# Fitting a nanobody to a charged and aromatic peptidase surface

The site on this peptidase M15B domain-containing protein, from Pseudomonadota, posed a mixed chemical problem. Arginines and acidic residues lay among aromatic rings and leucines, spread over strands, loops and helix. A nanobody had to cover the greasy parts while making up for the water it stripped from the charged ones.

The target sequence: MSDYIARITSLHAALGIPTDHTQLKALPPCQEATLLVPLGLDAFGRDQFAEPATADAWRTMQAAALAEGVVLQLASAFRSVDYQVGLIQRKLAQGQTIDAILQVSAAPGHSEHHTGRALDITTPNSEALEESFENTAAFTWLVQHAQQFGFQLSYPRNNPTGIVYEPWHWCYTPTATTTL

The starting nanobody: QVQLVETGGGLVQPGGSLRLSCTASGFPIREYDLRWVRQAPGKGLEWLSGIHVESGIITYADSVKGRFTISRDNAKNTLYLQMNSLQPDDTAVYFCAARAPPSLLPPFQPHQKVYWGQGTQVTVSS

This is the structural model for those sequences.
């Protein structure tokens, strides 16, 4: 067992997440990024960070969308494992059950945000992290174009992971490595 | 009651140092983005430094990089700004601010709220 897997398994136990929880099978472990670069300010005036290839792809995609009059903004990007532990601890302290929490939040070590490749995307005059993002020109543009920049929608309606529909959550997952 | 209170301002000679503190009550600072900004006489707000809560990454404005150090003590619920090599153009009212990331907000509060302190005066003069 890698040191990372051992670390996140210990954190799950401390949070009361069963080792056989269906989410742990449905969402593979996501390695925490060790190299991050800034993405600039998000829609809330906060710095955001991503791994270098994701940052380059984001900047290229953002510029391409803007050339067609579509403004893409960030609501969130990299999240550490320690931050995810704290988020779940807060929800437990508020009285939520582990099962309810894991329907809308990844267990520590299982969030794509840990990789520095996942972006929560928003646009002006839209509520961040809400399903209503699907009604925006930005979402329509992303559905048509994001794949050519290496981004995919991770949690579409009826996805097999059990995470609720997240039209804002796009992950850099380039499809191929040059084999030459 | 949610509150941020800055302390540690005052008069200092050029080349001197000050340490500002910002103590939060009503919320845990470990869950918030934290920043220092300042407003010099007759100027707008200038962002100086911040801690990105999701990553722990610290950033600085070019004007203060190498001279100022942001830090926090989560147990004391306090944010700090260590200011070294102060010059007269660092004279300003210094503010701390905290903002919940969108992932922390409850569904019934969809808009982010920024909490501000009332500020502390720093004057650099011989």
């Amino acid at each position: 067992m890698s040191d990372y897997i051992a670390r996140i398994t210990s954190l799950h136990a401390a949070l009361g997440i069963p080792t056989d929880h269906t989410q742990l099978k449905a969402l593979p472990p996501c390695q925490e990024a060790t190299l991050l670069v800034p993405l600039g300010l998000d829609a809330f005036g906060r710095d955001q960070f991503a791994e270098p290839a994701t940052a380059d792809a984001w900047r290229t995609m953002q510029a391409a969308a803007l050339a067609e009059g579509v403004v893409l903004q960030l609501a969130s990007a990299f999240r550490s494992v320690d931050y995810q532990v704290g988020l779940i601890q807060r929800k437990l302290a508020q009285g939520q059950t582990i099962d309810a929490i894991l329907q809308v939040s990844a267990a520590p070590g299982h969030s794509e945000h840990h990789t520095g490749r996942a972006l929560d995307i928003t646009t002006p005059n839209s509520e961040a992290l809400e399903e209503s993002f699907e009604n925006t020109a930005a979402f329509t543009w992303l559905v048509q174009h994001a794949q050519q920049f290496g981004f995919q929608l991770s949690y579409p309606r009826n996805n097999p992971t059990g995470i609720v529909y997240e039209p804002w959550h796009w992950c850099y997952t380039p499809t191929a490595t040059t084999t030459l | 009651q949610v509150q941020l209170v800055e302390t540690g301002g005052g008069l200092v000679q050029p080349g001197g140092s000050l340490r500002l503190s910002c103590t939060a009550s009503g919320f845990p600072i470990r869950e918030y983005d934290l920043r220092w900004v300042r407003q010099a006489p007759g100027k707008g707000l200038e962002w100086l430094s911040g801690i990105h809560v999701e990553s722990g990454i610290i950033t600085y404005a070019d004007s203060v990089k190498g001279r100022f150090t942001i830090s926090r003590d989560n147990a004391k619920n306090t944010l700090y700004l260590q200011m070294n090599s102060l010059q007269p153009d660092d004279t300003a009212v210094y503010f701390c601010a905290a903002r919940a990331p969108p992932s922390l907000l409850p569904p019934f509060q969809p808009h982010q709220k920024v909490y501000w302190g009332q500020g502390t005066q720093v004057t650099v003069s011989s």

All the structures and effects on binding described here came from computational prediction, with nothing measured at the bench. Residues are numbered sequentially along each chain, without an antibody scheme. Every edit was made on the nanobody that ranked best at the time, called the reference.

## Mutant 1: Glu54Ser

In CDR2, Glu54 formed a salt bridge with target Arg46, lay against Arg79 and Tyr83, and hydrogen-bonded through its backbone to Ser80. Serine was predicted to be strongly deleterious. No reliable binding pose emerged, probably because a short, neutral side chain could replace neither the charge nor the reach.

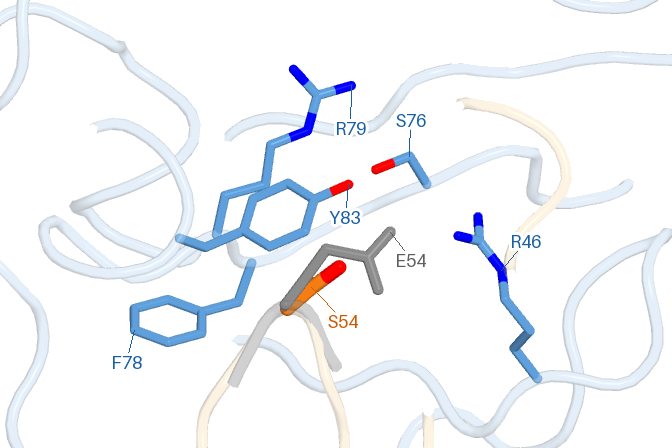
Glu54Ser, with the old side chain in gray, the new one in orange, and target residues, including Arg46, Arg79 and Tyr83, in blue. These views use one predicted model apiece and draw its polar contacts as dashes; the text follows the consensus of the predictions, so the two can differ.

## Mutant 2: Arg99Gln

Arg99 in CDR3 hydrogen-bonded to the backbone of target Phe44 and rested against Arg46. The glutamine mutant ranked far higher and became the reference. Both contacts survived, so the likely gain was electrostatic: glutamine did the same job without holding a positive charge against the target's arginine.

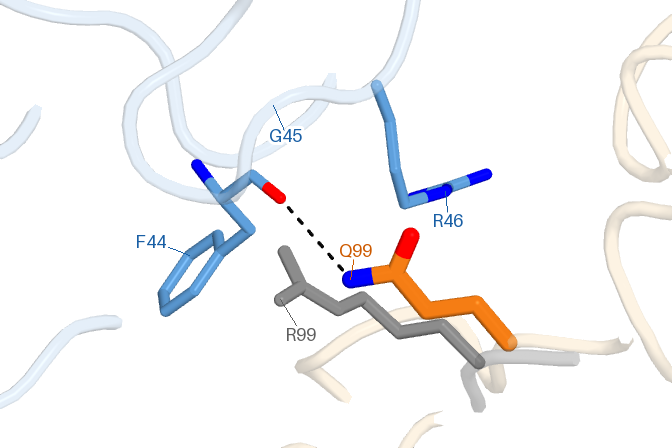
Arg99Gln beside target Phe44, Gly45 and Arg46.

## Mutant 3: Pro28Thr

Pro28 in CDR1 only grazed target Arg90. Threonine was predicted to be neutral and was not kept. It found no lasting partner, although binder His111 now met target Phe44. Position 28 seemed too peripheral to matter much.

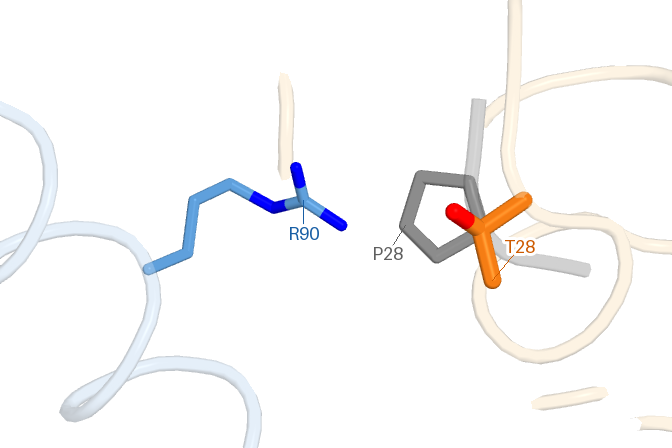
Pro28Thr shown with target Arg90.

## Mutant 4: Arg35Met

Arg35 in CDR1 made only glancing contact with target Gly45 and Arg46. The predicted effect of methionine was strongly negative. It held no steady contact with the target, and the pose shifted. The arginine's slight contacts did not explain so large a loss; it may have supported the neighbouring binder loops.

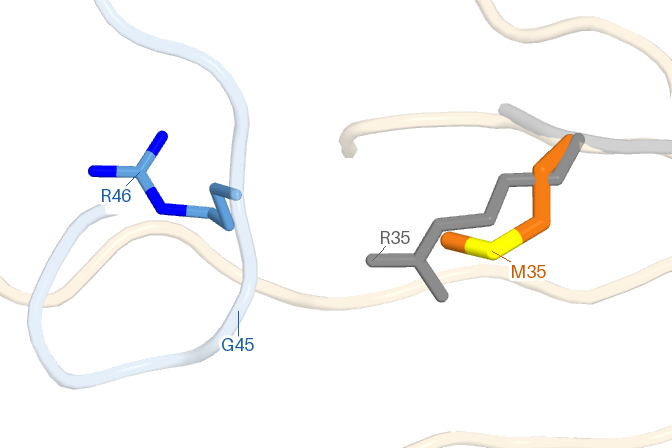
Arg35Met near target Gly45 and Arg46.

## Mutant 5: Val53Lys

Val53 in CDR2 sat against the ring of target Tyr83. The lysine mutant was a far poorer predicted binder and could not be placed with confidence. A long, charged chain presumably suited this nonpolar contact badly, particularly with target Arg46 nearby.

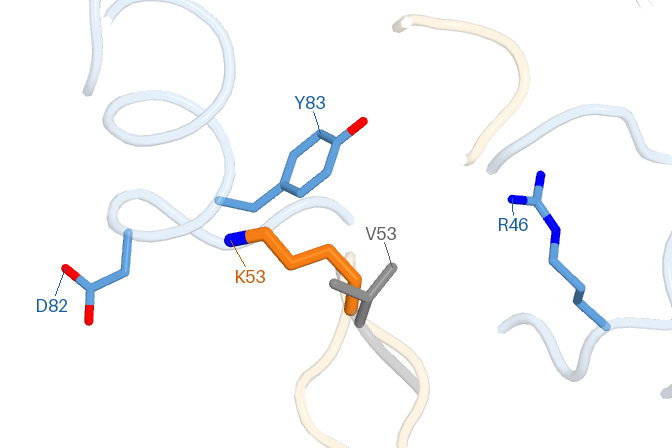
Val53Lys with target Arg46, Asp82 and Tyr83.

## Mutant 6: His52Asn

His52 in CDR2 hydrogen-bonded to the backbone of target Asp47 and leaned on Phe49. Asparagine ranked about level, so histidine stayed. The backbone bond persisted, but the Phe49 contact went, as did binder Gln99's contacts with target Phe44 and Arg46. Meanwhile, binder Glu54 gained a hydrogen bond to target Ser76 and a salt bridge to Arg79, and binder Thr59 reached target Asp47. These changes may have cancelled out.

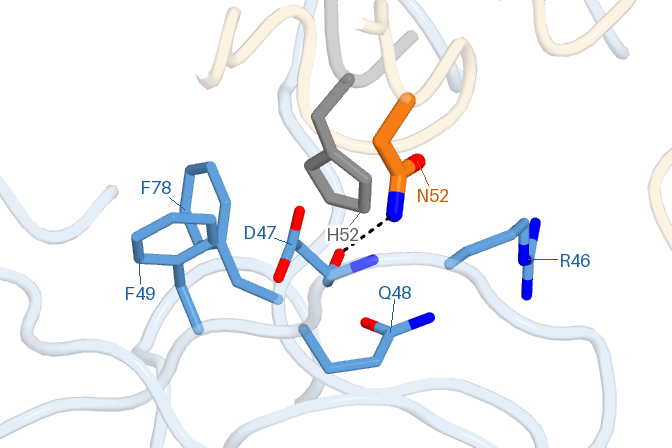
His52Asn among target Arg46, Asp47, Phe49 and Phe78.

## Mutant 7: Glu54Val

This edit put a branched, nonpolar side chain in place of the glutamate that paired with target Arg46 and touched Arg79 and Tyr83. The mutant ranked far lower, with no trustworthy pose. Valine evidently offered nothing that could stand in for the carboxylate between two arginines.

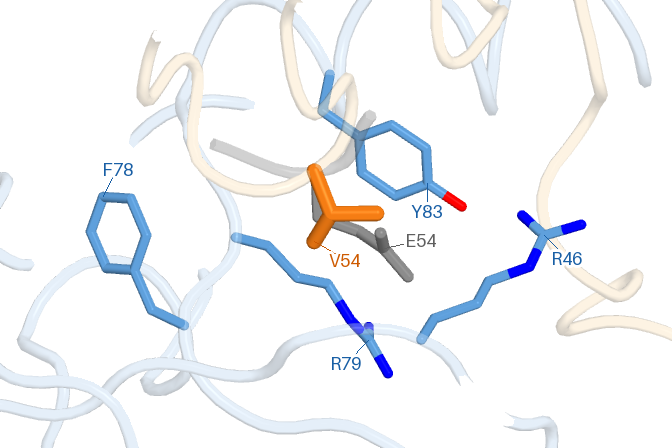
Glu54Val with target Arg46, Phe78, Arg79 and Tyr83.

## Mutant 8: Pro110Arg

Pro110 in CDR3 had no consistent contact with the target. Arginine was predicted to be beneficial and joined Gln99 in the reference. It formed a salt bridge with target Glu130, lay along Leu129 and hydrogen-bonded to the backbone of Ala128. Its length and charge probably let an idle position engage this acidic loop.

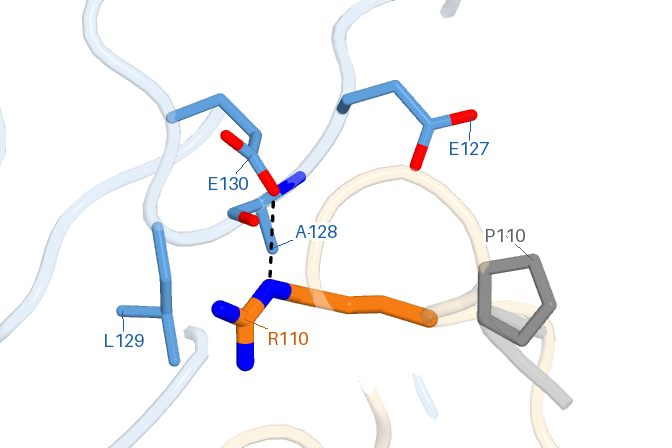
Pro110Arg near target Ala128, Leu129 and Glu130, with the old binder laid onto the new pose.

## Mutant 9: Arg35Asp

This edit reversed the charge of the arginine that brushed target Gly45 and Arg46. It was predicted to be very harmful, and no confident arrangement was found. Since neutral methionine had also fared badly, the likeliest cause was loss of the arginine itself, perhaps as an internal support for the binder.

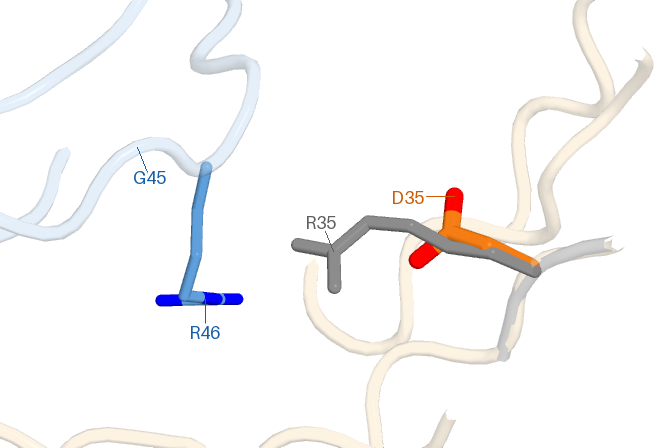
Arg35Asp laid onto the earlier design's pose, beside target Gly45 and Arg46.

## Mutant 10: Phe108Lys

Phe108 in CDR3 rested on target Glu130 and hydrogen-bonded to it through the binder backbone. Lysine was predicted to be harmless but was not carried forward. It merely skimmed target Glu127, which suggested that the phenylalanine's contacts had contributed little.

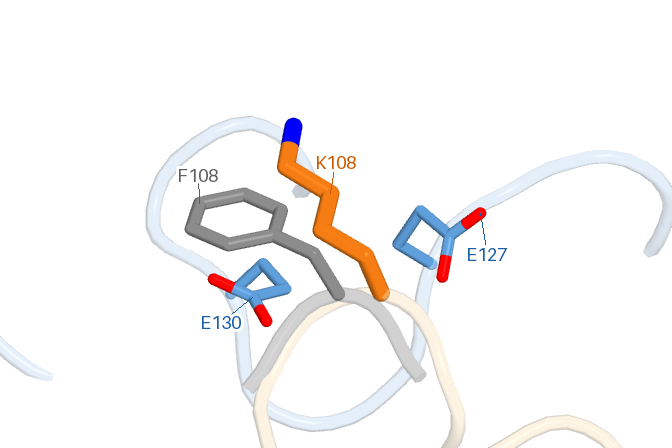
Phe108Lys with target Glu127 and Glu130.

## Mutant 11: Ile57Tyr

Ile57 in CDR2 covered a hydrophobic patch formed by target Leu36 and Phe49. The tyrosine mutant was a poorer predicted binder. It kept both contacts and even added a hydrogen bond to the Leu36 backbone, so the contacts left the loss unexplained. The larger, more polar ring may have fitted less comfortably.

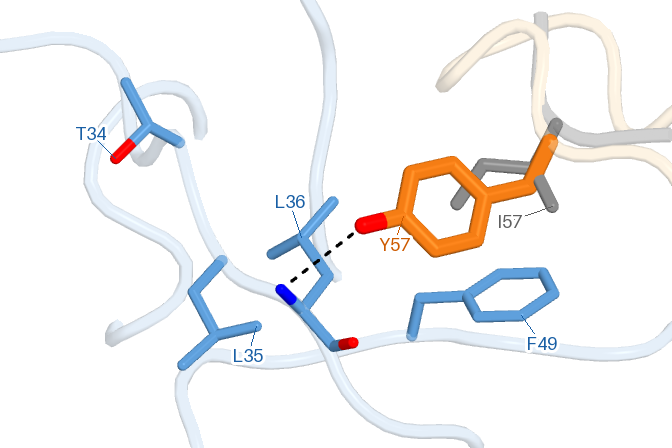
Ile57Tyr beside target Thr34, Leu35, Leu36 and Phe49.

## Mutant 12: Glu54Leu

Leucine offered roughly the bulk of the glutamate that met target Arg46, Arg79 and Tyr83, without its charge. The predicted effect was strongly negative, and the complex had no dependable pose. With serine, valine and leucine all faring alike, the missing carboxylate was a better explanation than size.

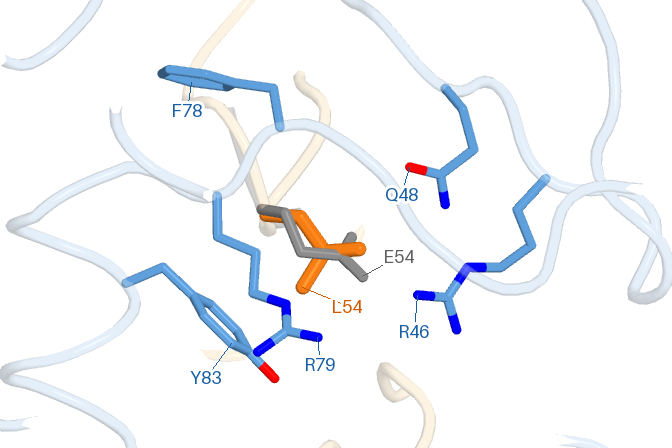
Glu54Leu among target Arg46, Gln48, Arg79 and Tyr83.

## Mutant 13: Gln112Leu

Gln112 in CDR3 lay against target Phe44. Leucine ranked about the same, leaving the reference unchanged. It touched the same ring, while binder Arg110 gained a hydrogen bond to the backbone of target Leu129. The Phe44 contact apparently accepted either a polar or a greasy side chain of this size.

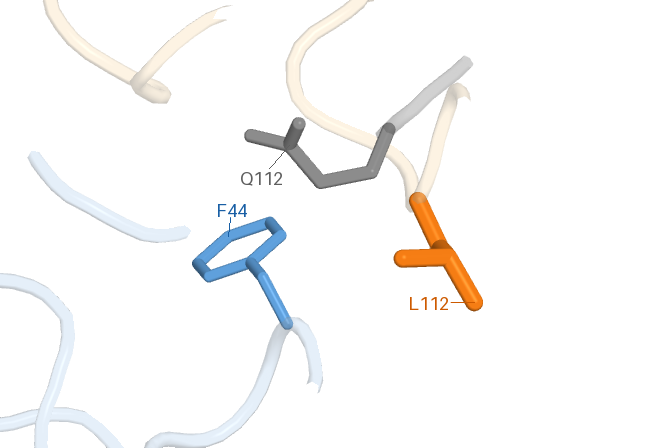
Gln112Leu next to target Phe44.

## Mutant 14: Pro102Val

In the reference, Pro102 of CDR3 also touched target Phe44. Valine was predicted to be neutral and was not retained. It contacted both Phe44 and Ala75, and binder Arg110 bonded to the backbone of target Leu129, but binder Leu104 left target Arg90. The loop seemed to have traded contacts of similar worth.

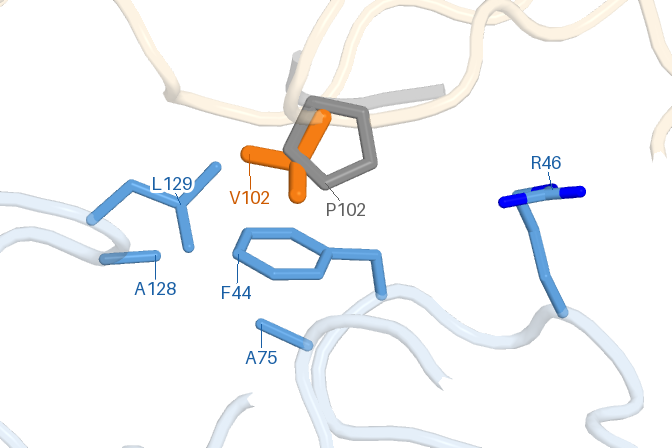
Pro102Val with target Phe44, Arg46, Ala75 and Leu129.

## Mutant 15: Phe108Leu

This edit swapped the ring resting on target Glu130 for a smaller aliphatic group. The ranking hardly moved, and phenylalanine stayed. The leucine's backbone hydrogen-bonded to target Glu127, while binder Pro107 took over the packing against Glu130. Together with the lysine mutant, this implied that position 108 did not need an aromatic ring.

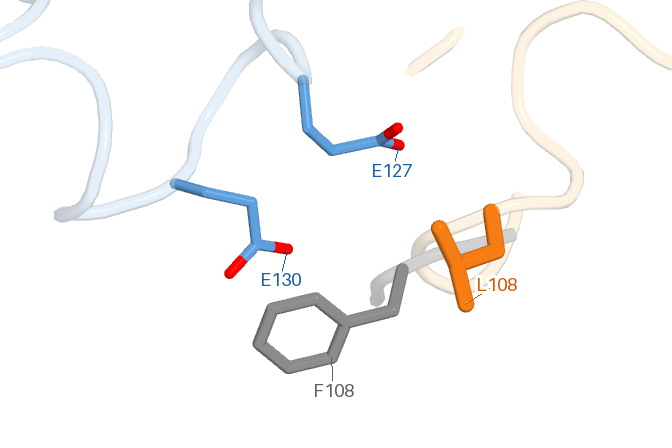
Phe108Leu near target Glu127 and Glu130.

## Mutant 16: Glu31Phe

Glu31 in CDR1 lay against target Arg90 and formed a salt bridge with it. Phenylalanine was predicted to be helpful and was kept. The salt bridge disappeared, but the ring settled on Gly86 and Arg90 of the target helix. Glycine probably left room for a broad, flat group, whose packing may have been worth more than an ion pair competing with water.

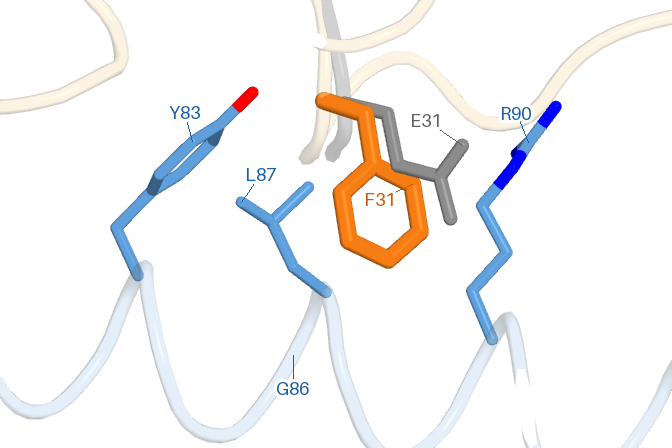
Glu31Phe with target Tyr83, Gly86, Leu87 and Arg90.

## The best design and what the target favored

The best design combined Glu31Phe, Arg99Gln and Pro110Arg. It was a far better predicted binder than the start, with a confidently modelled interface.

Its sequence: QVQLVETGGGLVQPGGSLRLSCTASGFPIRFYDLRWVRQAPGKGLEWLSGIHVESGIITYADSVKGRFTISRDNAKNTLYLQMNSLQPDDTAVYFCAAQAPPSLLPPFQRHQKVYWGQGTQVTVSS

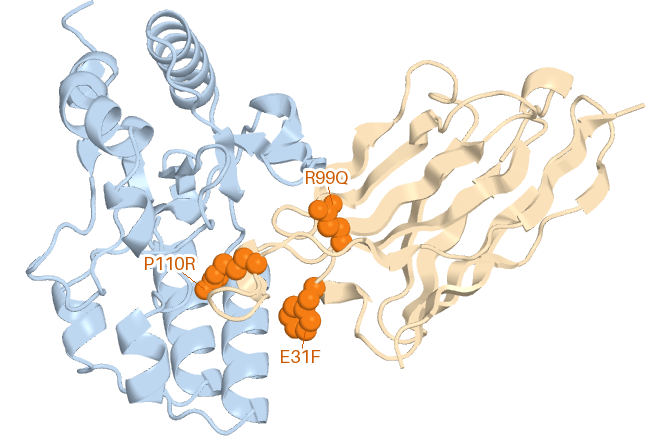
The whole final complex, with the target in pale blue, the binder in pale orange, and side chains that differ from the start as orange spheres.

The predictions favored a binder organized around target Arg46. Binder Asp33 and Glu54 supplied its acidic partners, while neutral Gln99 lay against it and bonded to the target's Phe44 backbone. Nearby, compact hydrophobic side chains did best among those tried, with binder Val53 on target Tyr83 and binder Ile57 on target Leu36 and Phe49. Further predicted gains came from an aromatic ring at binder position 31, against the helix, and an arginine at 110, reaching target Glu130.

Binder positions 28, 52, 102, 108 and 112 tolerated the substitutions tried. The predictions argued against removing the acid at 54, placing a positive charge at 53 or 99, enlarging 57 to tyrosine, or replacing binder Arg35, which mattered far more than its faint target contacts suggested.